Client: The target is an XRE family transcriptional regulator from Pseudomonadota.

Target sequence: MGTRIRDKHKEWIKKPAYRQAYEALAPEFEIASAVIEARMRAGLSQAALARKIGTKQPAIARIEGGKLPSTATLQRIAKATGSKLRIRLEAAEAER

Starting antibody Fv: VH: QVQLVQSGAEVKKPGASVKVSCKASGYTFTFYLINWVRQAPGQGLEWIGVIFQLFGITWLDQKFKDRVTITVDKSTSTAYMELSSLRSEDTAVYYCARLNIFLGIMDYWGQGTLVTVSS VL: EIVLTQSPATLSLSPGERATLSCRASESLYDKYRNYLNWFQQKPGQPPKLLIHAAKILQSGVPSRFSGSGSGTDFTLTISSLEPEDFAVYFCQQQYEVPLTFGGGTKVEIK

Backbone model:
Amino acid sequence: MGTRIRDKHKEWIKKPAYRQAYEALAPEFEIASAVIEARMRAGLSQAALARKIGTKQPAIARIEGGKLPSTATLQRIAKATGSKLRIRLEAAEAER
Amino acid sequence: QVQLVQSGAEVKKPGASVKVSCKASGYTFTFYLINWVRQAPGQGLEWIGVIFQLFGITWLDQKFKDRVTITVDKSTSTAYMELSSLRSEDTAVYYCARLNIFLGIMDYWGQGTLVTVSS
Amino acid sequence: EIVLTQSPATLSLSPGERATLSCRASESLYDKYRNYLNWFQQKPGQPPKLLIHAAKILQSGVPSRFSGSGSGTDFTLTISSLEPEDFAVYFCQQQYEVPLTFGGGTKVEIK
């Protein structure tokens, strides 16, 4: 019985060093993951998504590799994949 | 551009150890693993294990657990795979390949390192 | 661990013919919109080259004559009209769970 690769984050987040580094990069992780999920749900290749939003495949590849896109680009990706874009800024807990 | 450059071919005797390097460049390492895969002459591909470049976290196939150590030197962006207690059946080309943790695909591969184990 | 069984072991064809390669998984590779099955091409002396991921999605730069189909446990790679450069060994590979495993390969050779 094996461990799913896509579930390794859940195991690794329990490790303090990984969690600390993940929290420092959480927006990059979350956006890359969201873009990949939306593209895969739509059944699109990176090139097909790029064409639908008026860019080239390397731009999609960079976003899925962790480069932060503009909100305008995120909106175009959402429309091209049949997704809705929702963004929240939540209050942080103060550290003691 | 993305490159994975491996160390050169090695000839070893049974019982020795070998350490293969894989220098990664041309991409931001944050979301990537380095996999190690081997291929004996005329045979299929066999996964050995993986290391998360940023964190040094490893995961090995159980058949290699006692003989393989995978490490990373973050300052040089170089992953290492060391295989100990070599046998003739360890003769293979050893590849490193990067893997995006979200997509899970091995999109870029090193050129391969031939390790020959002979008496 | 997940076993991938490829058939046939060898496929002897001429340029211009259609090639159909089979890969069967010992467990379903489907989860949440995705089949975790990839196809690789390998020529002698070269590392594997990724052709298709998620069973059906072509990598950039891969010619449209390559296509993938199937879901769950049964997958197919199709080359609609073989070009001389397509004579190679093809591997399926699962990324559903660790350990990552590869099929035994199908050699597509010139008749």
């Amino acid at each position: 019985m094996g461990t799913r690769i896509r579930d390794k984050h859940k195991e690794w987040i329990k490790k303090p060093a990984y969690r600390q580094a993940y929290e420092a990069l959480a927006p990059e992780f979350e956006i890359a993951s969201a873009v990949i999920e939306a593209r895969m749900r739509a059944g699109l290749s990176q090139a097909a998504l790029a064409r639908k939003i008026g860019t080239k495949q390397p731009a999609i590849a960079r976003i899925e590799g962790g480069k932060l896109p503009s909100t305008a680009t995120l909106q175009r990706i959402a429309k091209a994949t049949g997704s809705k874009l929702r963004i929240r800024l939540e209050a942080a807990e103060a550290e003691r | 551009q993305v490159q994975l450059v491996q160390s050169g071919a090695e000839v070893k005797k049974p019982g020795a150890s070998v350490k293969v390097s894989c220098k990664a460049s041309g991409y931001t390492f944050t979301f990537y693993l380095i996999n190690w895969v081997r291929q004996a002459p005329g045979q299929g591909l066999e996964w050995i294990g993986v290391i998360f470049q940023l964190f040094g976290i490893t995961w090995l196939d159980q058949k290699f657990k006692d003989r393989v150590t995978i490490t990373v030197d973050k300052s040089t962006s170089t992953a290492y795979m060391e295989l100990s207690s070599l046998r003739s059946e360890d003769t293979a080309v050893y590849y490193c390949a990067r893997l995006n943790i979200f997509l899970g695909i091995m999109d870029y591969w090193g050129q391969g390192t031939l390790v020959t184990v002979s008496s | 661990e997940i076993v991938l069984t490829q058939s046939p072991a060898t496929l002897s064809l001429s340029p211009g013919e259609r090639a159909t390669l089979s890969c069967r998984a010992s467990e379903s590779l489907y989860d949440k919109y995705r089949n975790y099955l990839n196809w690789f091409q390998q020529k002698p002396g070269q590392p594997p080259k990724l052709l298709i991921h998620a069973a059906k999605i072509l990598q950039s730069g891969v010619p449209s004559r390559f296509s993938g189909s199937g879901s769950g446990t049964d997958f197919t790679l199709t080359i609609s009209s073989l070009e001389p450069e397509d004579f190679a060994v093809y591997f399926c590979q699962q990324q559903y769970e660790v350990p990552l495993t590869f099929g035994g390969g199908t050699k597509v050779e010139i008749k």

Consultant: All structures and binding changes here are computed predictions, with no measurement to confirm them.

Client: Take L:Y96W, numbering each chain sequentially, with H: for heavy, L: for light and no prefix for the target. What happens when this CDR-L3 tyrosine, hydrogen-bonded to R4, is replaced?

Consultant: Predicted affinity is about the same, so the starting design remains the current lead. Tryptophan rests against R4, and that packing may offset the lost hydrogen bond.

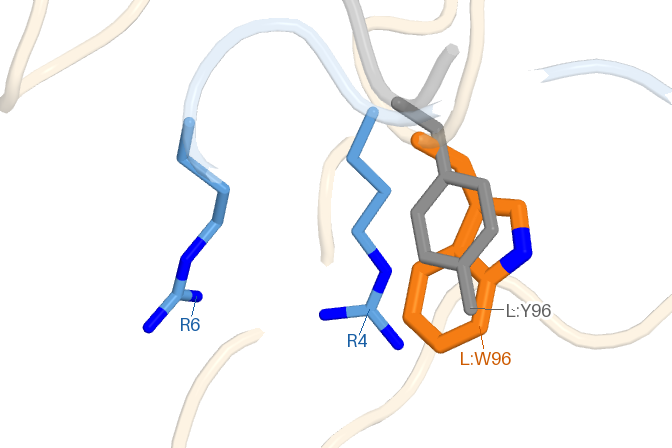
L:Y96W near R4 and R6, with the old side chain gray, the new one orange and target residues blue. Throughout, dashed lines are the polar contacts of just the one model drawn; some don't hold up in repeat predictions, and the text doesn't count them.

Client: What about L:Y36I? This CDR-L1 tyrosine lies against R6.

Consultant: It is predicted to weaken binding and is dropped. No reliable bound structure emerges, but a flat ring plausibly supports arginine better than a short, branched side chain.

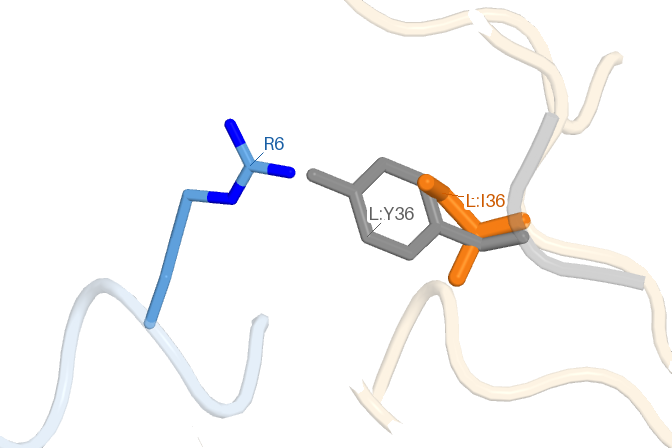
L:Y36I beside R6.

Client: H:L54M changes a CDR-H2 leucine that only grazes L25. Does it matter?

Consultant: The score hardly moves, and the current lead stays. Methionine reaches Y18 while L:L100 loses contact with I5, possibly an even trade.

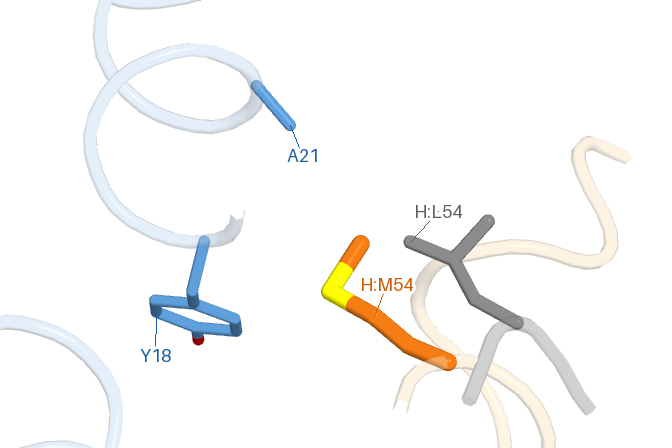
H:L54M with Y18 and A21, the old binder overlaid on the new pose.

Client: And H:L54M/L:R34I/L:L58Q? Besides that same leucine, it replaces a CDR-L1 arginine that pairs with E37 and touches M40, and a CDR-L2 leucine that brushes S45.

Consultant: Predicted affinity holds level, and none of these is kept. H:M54 meets L25, L:I34 retains M40, and L:Q58 still skims S45. The salt bridges from L:R34 to E37 and L:D31 to R6 disappear, while L:I57 gains G43. Added packing may compensate, though the individual effects cannot be separated.

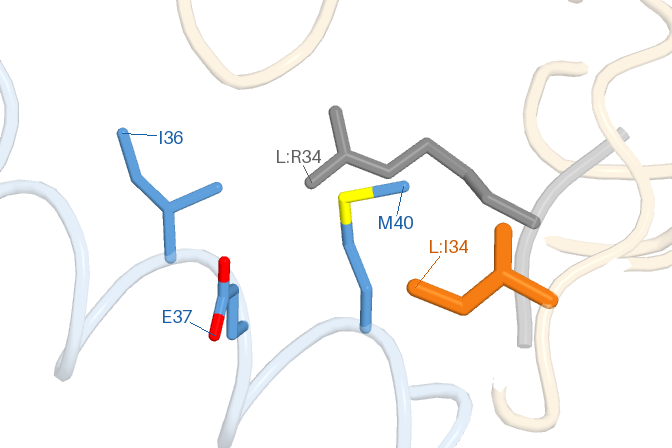
L:R34I with I36, E37 and M40.

Client: In CDR-H3, H:I101 makes only glancing contact with F29. How does H:I101M fare?

Consultant: Predicted affinity rises sharply, and this becomes the current lead. Methionine merely brushes R6 and Y18, so the contacts do not explain the gain. Its flexible, unbranched chain may fit the loop better.

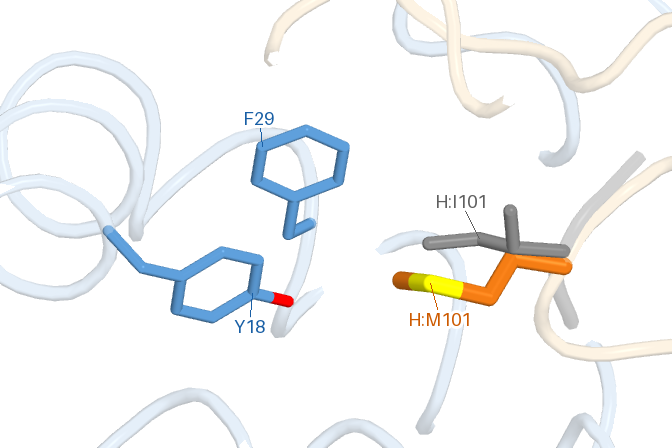
H:I101M with Y18 and F29.

Client: L:D31 in CDR-L1 forms salt bridges with R4 and R6. What does L:D31Y do?

Consultant: It is far inferior by the score and is discarded. The binder has no dependable placement, probably because neutral, bulky tyrosine cannot replace a negative charge between two arginines.

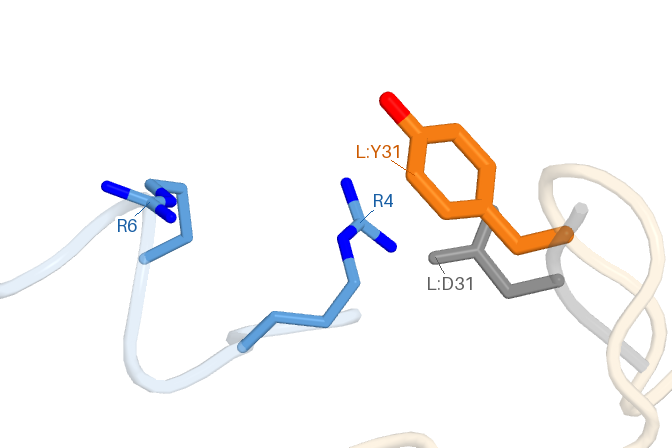
L:D31Y with R4 and R6.

Client: Consider H:I57L/L:D31V/L:V98L. H:I57 in CDR-H2 touches W12, and L:D31 holds the arginine pair. L:V98 in CDR-L3 contacts I5 and shares a backbone hydrogen bond with T3.

Consultant: Predicted affinity falls steeply, so the current lead stands. The structure is too uncertain to assign contacts. Losing the aspartate is a likely cause, but either new leucine could contribute.

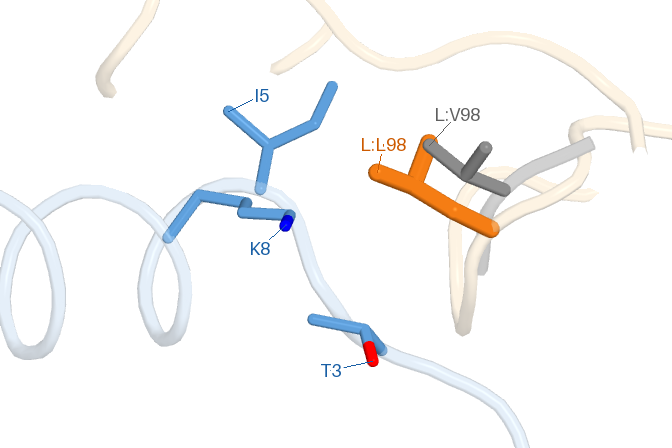
L:V98L with T3, I5 and K8.

Client: What of H:F52Y, where the CDR-H2 phenylalanine sits against W12 and Y18?

Consultant: This design is inferior by the score and is set aside. Tyrosine keeps both contacts, but the binder shifts: H:F31 exchanges E28, F29 and A32 for A21 and A24, and H:Y32 gains L25. Accommodating the hydroxyl may disturb the neighboring packing in this background.

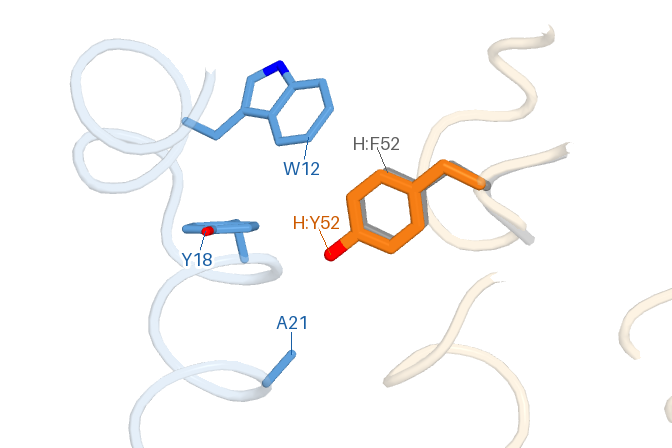
H:F52Y with W12, Y18 and A21, the old binder overlaid on the new pose.

Client: H:Y32 in CDR-H1 lies against G65. How does H:Y32T compare?

Consultant: It is predicted to weaken binding greatly, so tyrosine stays. Threonine makes no lasting target contact, and H:F31 loses A32 and G65. The ring probably both covers the glycine backbone and braces its neighbor.

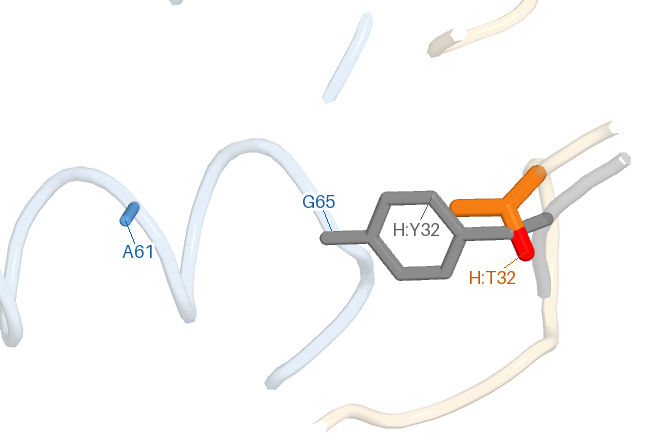
H:Y32T with A61 and G65.

Client: What happens with H:L99G/L:D31Y/L:R34F? The CDR-H3 leucine grazes I5, the aspartate pairs with R4 and R6, and the arginine engages E37 and M40.

Consultant: Predicted affinity falls a long way, and the design is dropped. It gives no trustworthy bound arrangement. L:D31Y was very costly alone and could account for this, leaving the other effects unknown.

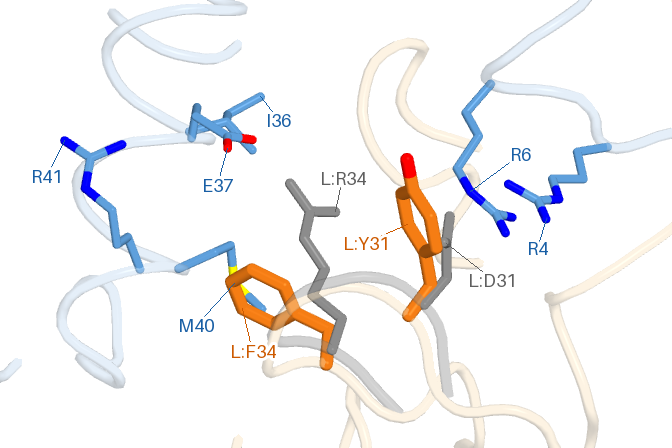
L:R34F and L:D31Y with R4, R6, I36, E37, M40 and R41, the variant overlaid on the earlier design's pose.

Client: And H:F52L/H:I57L/L:D31S? Both original heavy-chain residues touch W12, H:F52 also meets Y18, and L:D31 bridges the arginines.

Consultant: By the score it is far inferior, and the current lead is unchanged. Its contacts cannot be read with confidence. Serine lacks the charge and leucine lacks the aromatic face, so both patches may suffer.

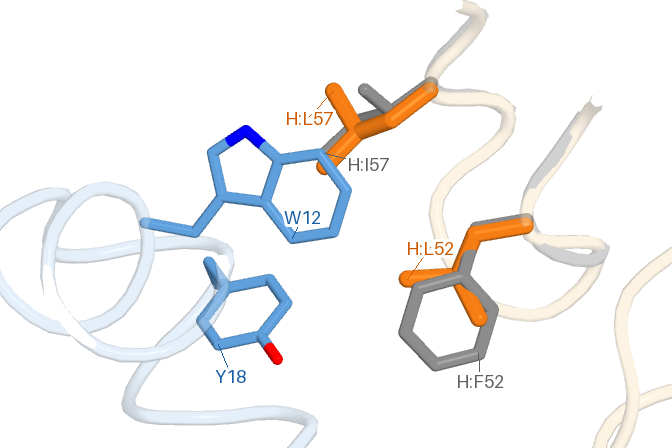
H:I57L and H:F52L with W12 and Y18, the variant overlaid on the earlier design's pose.

Client: H:G104 in CDR-H3 has no consistent contact with the target. What does H:G104E bring?

Consultant: It is predicted to strengthen binding and joins H:I101M in the current lead. Glutamate lies along R6 and forms a salt bridge with it, while H:F52 gains F29. Another acid likely suits this positively charged patch.

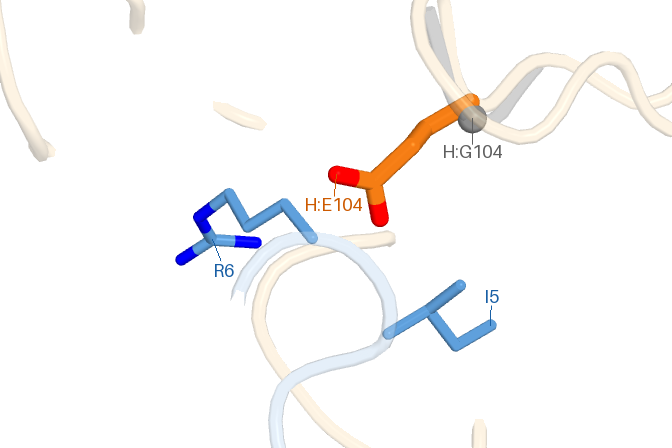
H:G104E with I5 and R6.

Client: With that glutamate present, how does L:D31Y fare? The aspartate still pairs with both arginines and presses against R6.

Consultant: Predicted affinity again falls sharply, and aspartate is retained. This time tyrosine can be placed against R4, but this position's salt bridges are gone. H:L54 also loses A21 and F29, and L:Y33 loses R41. H:E104 apparently cannot substitute for L:D31.

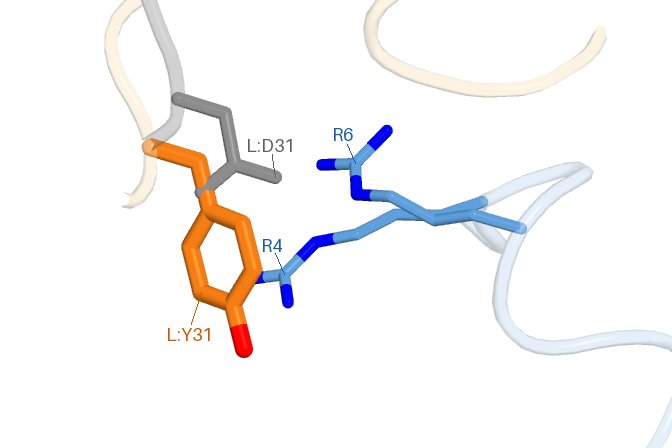
L:D31Y shown beside R4 and R6.

Client: What about H:F52Y/H:L103A/L:V98E? H:F52 now touches W12, Y18 and F29, and H:L103 in CDR-H3 meets I36 and M40. L:V98 contacts T3 and I5, with its backbone bond to T3.

Consultant: The combination is superior by the score and becomes the current lead. H:Y52 hydrogen-bonds to K8 and lies against K8 and W12. L:E98 keeps the backbone bond and adds a salt bridge to K8, while H:A103 retains only I36.

Elsewhere, L:Y36 gains a hydrogen bond to R6, and L:S60 bonds to the backbone of Q46 and A47. Packing is lost between H:L54 and A21, H:E104 and R6, and L:I57 and L44. Engaging K8 jointly may explain why tyrosine is accepted here despite its earlier cost alone, but no single mutation can be credited.

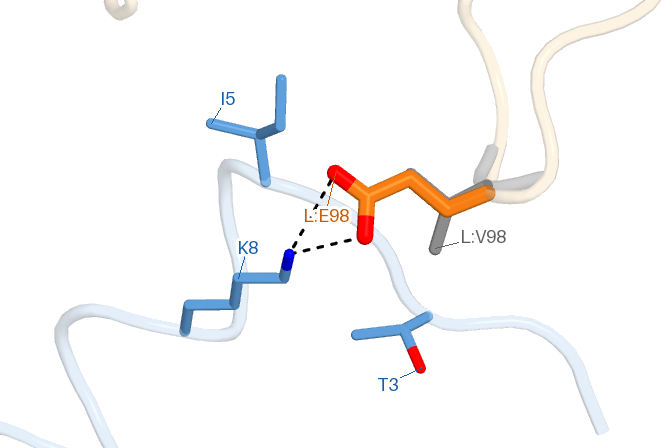
L:V98E with T3, I5 and K8.

Client: L:R34 now contacts only M40. What is the effect of L:R34F?

Consultant: Predicted binding is essentially unchanged, so arginine stays. Phenylalanine spreads across E37, M40 and R41. However, H:Y52 loses its packing against K8, H:W59 loses T3, and H:N100 loses its hydrogen bond to the E64 backbone. These changes may cancel out.

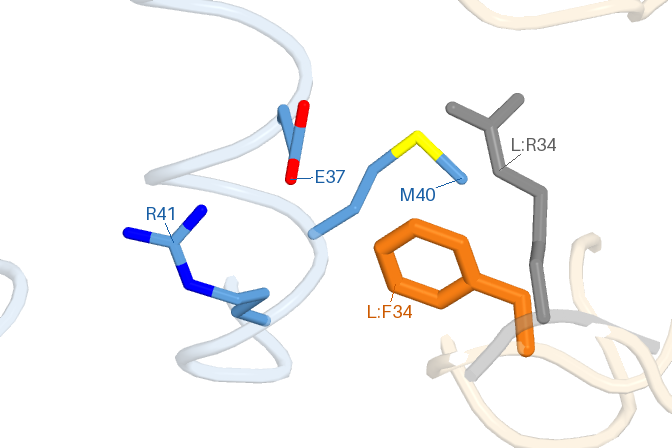
L:R34F with E37, M40 and R41.

Client: Which design comes out best overall?

Consultant: The one carrying H:F52Y/H:I101M/H:L103A/H:G104E/L:V98E. Its predicted affinity is far above that of the start, and its interface is modelled with confidence.

Final sequence: VH: QVQLVQSGAEVKKPGASVKVSCKASGYTFTFYLINWVRQAPGQGLEWIGVIYQLFGITWLDQKFKDRVTITVDKSTSTAYMELSSLRSEDTAVYYCARLNMFAEIMDYWGQGTLVTVSS VL: EIVLTQSPATLSLSPGERATLSCRASESLYDKYRNYLNWFQQKPGQPPKLLIHAAKILQSGVPSRFSGSGSGTDFTLTISSLEPEDFAVYFCQQQYEEPLTFGGGTKVEIK

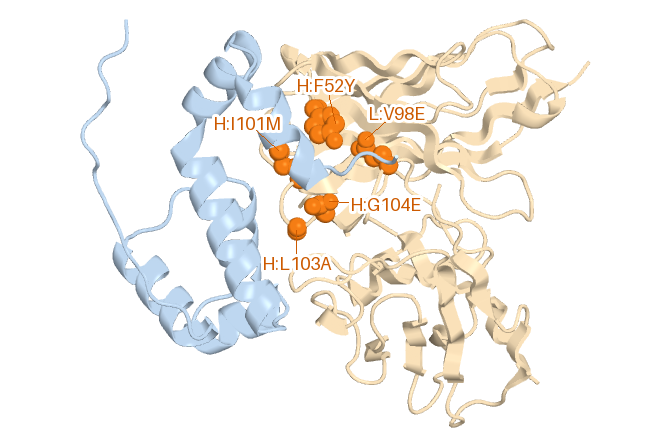
The final complex, with the target pale blue, the binder pale orange and side chains that differ from the start as orange spheres.

Client: So what does this target want from a binder?

Consultant: The predictions favor acids facing its basic N-terminal region: L:D31 for R4 and R6, and H:E104 for R6. They also favor L:E98 and the H:Y52 hydroxyl at K8, though the evidence covers only their combination with H:A103.

Tyrosines are preferred at L:Y36 against R6 and H:Y32 against G65, and flexible methionine at H:M101, which ends up against F29. The modelled interface also rests on aromatic H:F31, H:F55 and H:F102 around F29, and hydrophobic H:I57 and H:W59 against W12, although none of these is varied alone. L:Y96, H:L54 and L:R34 appear to tolerate the replacements tried.

The predictions argue against shrinking H:Y32 or L:Y36, introducing H:F52Y by itself and, most consistently, giving up the negative charge of L:D31.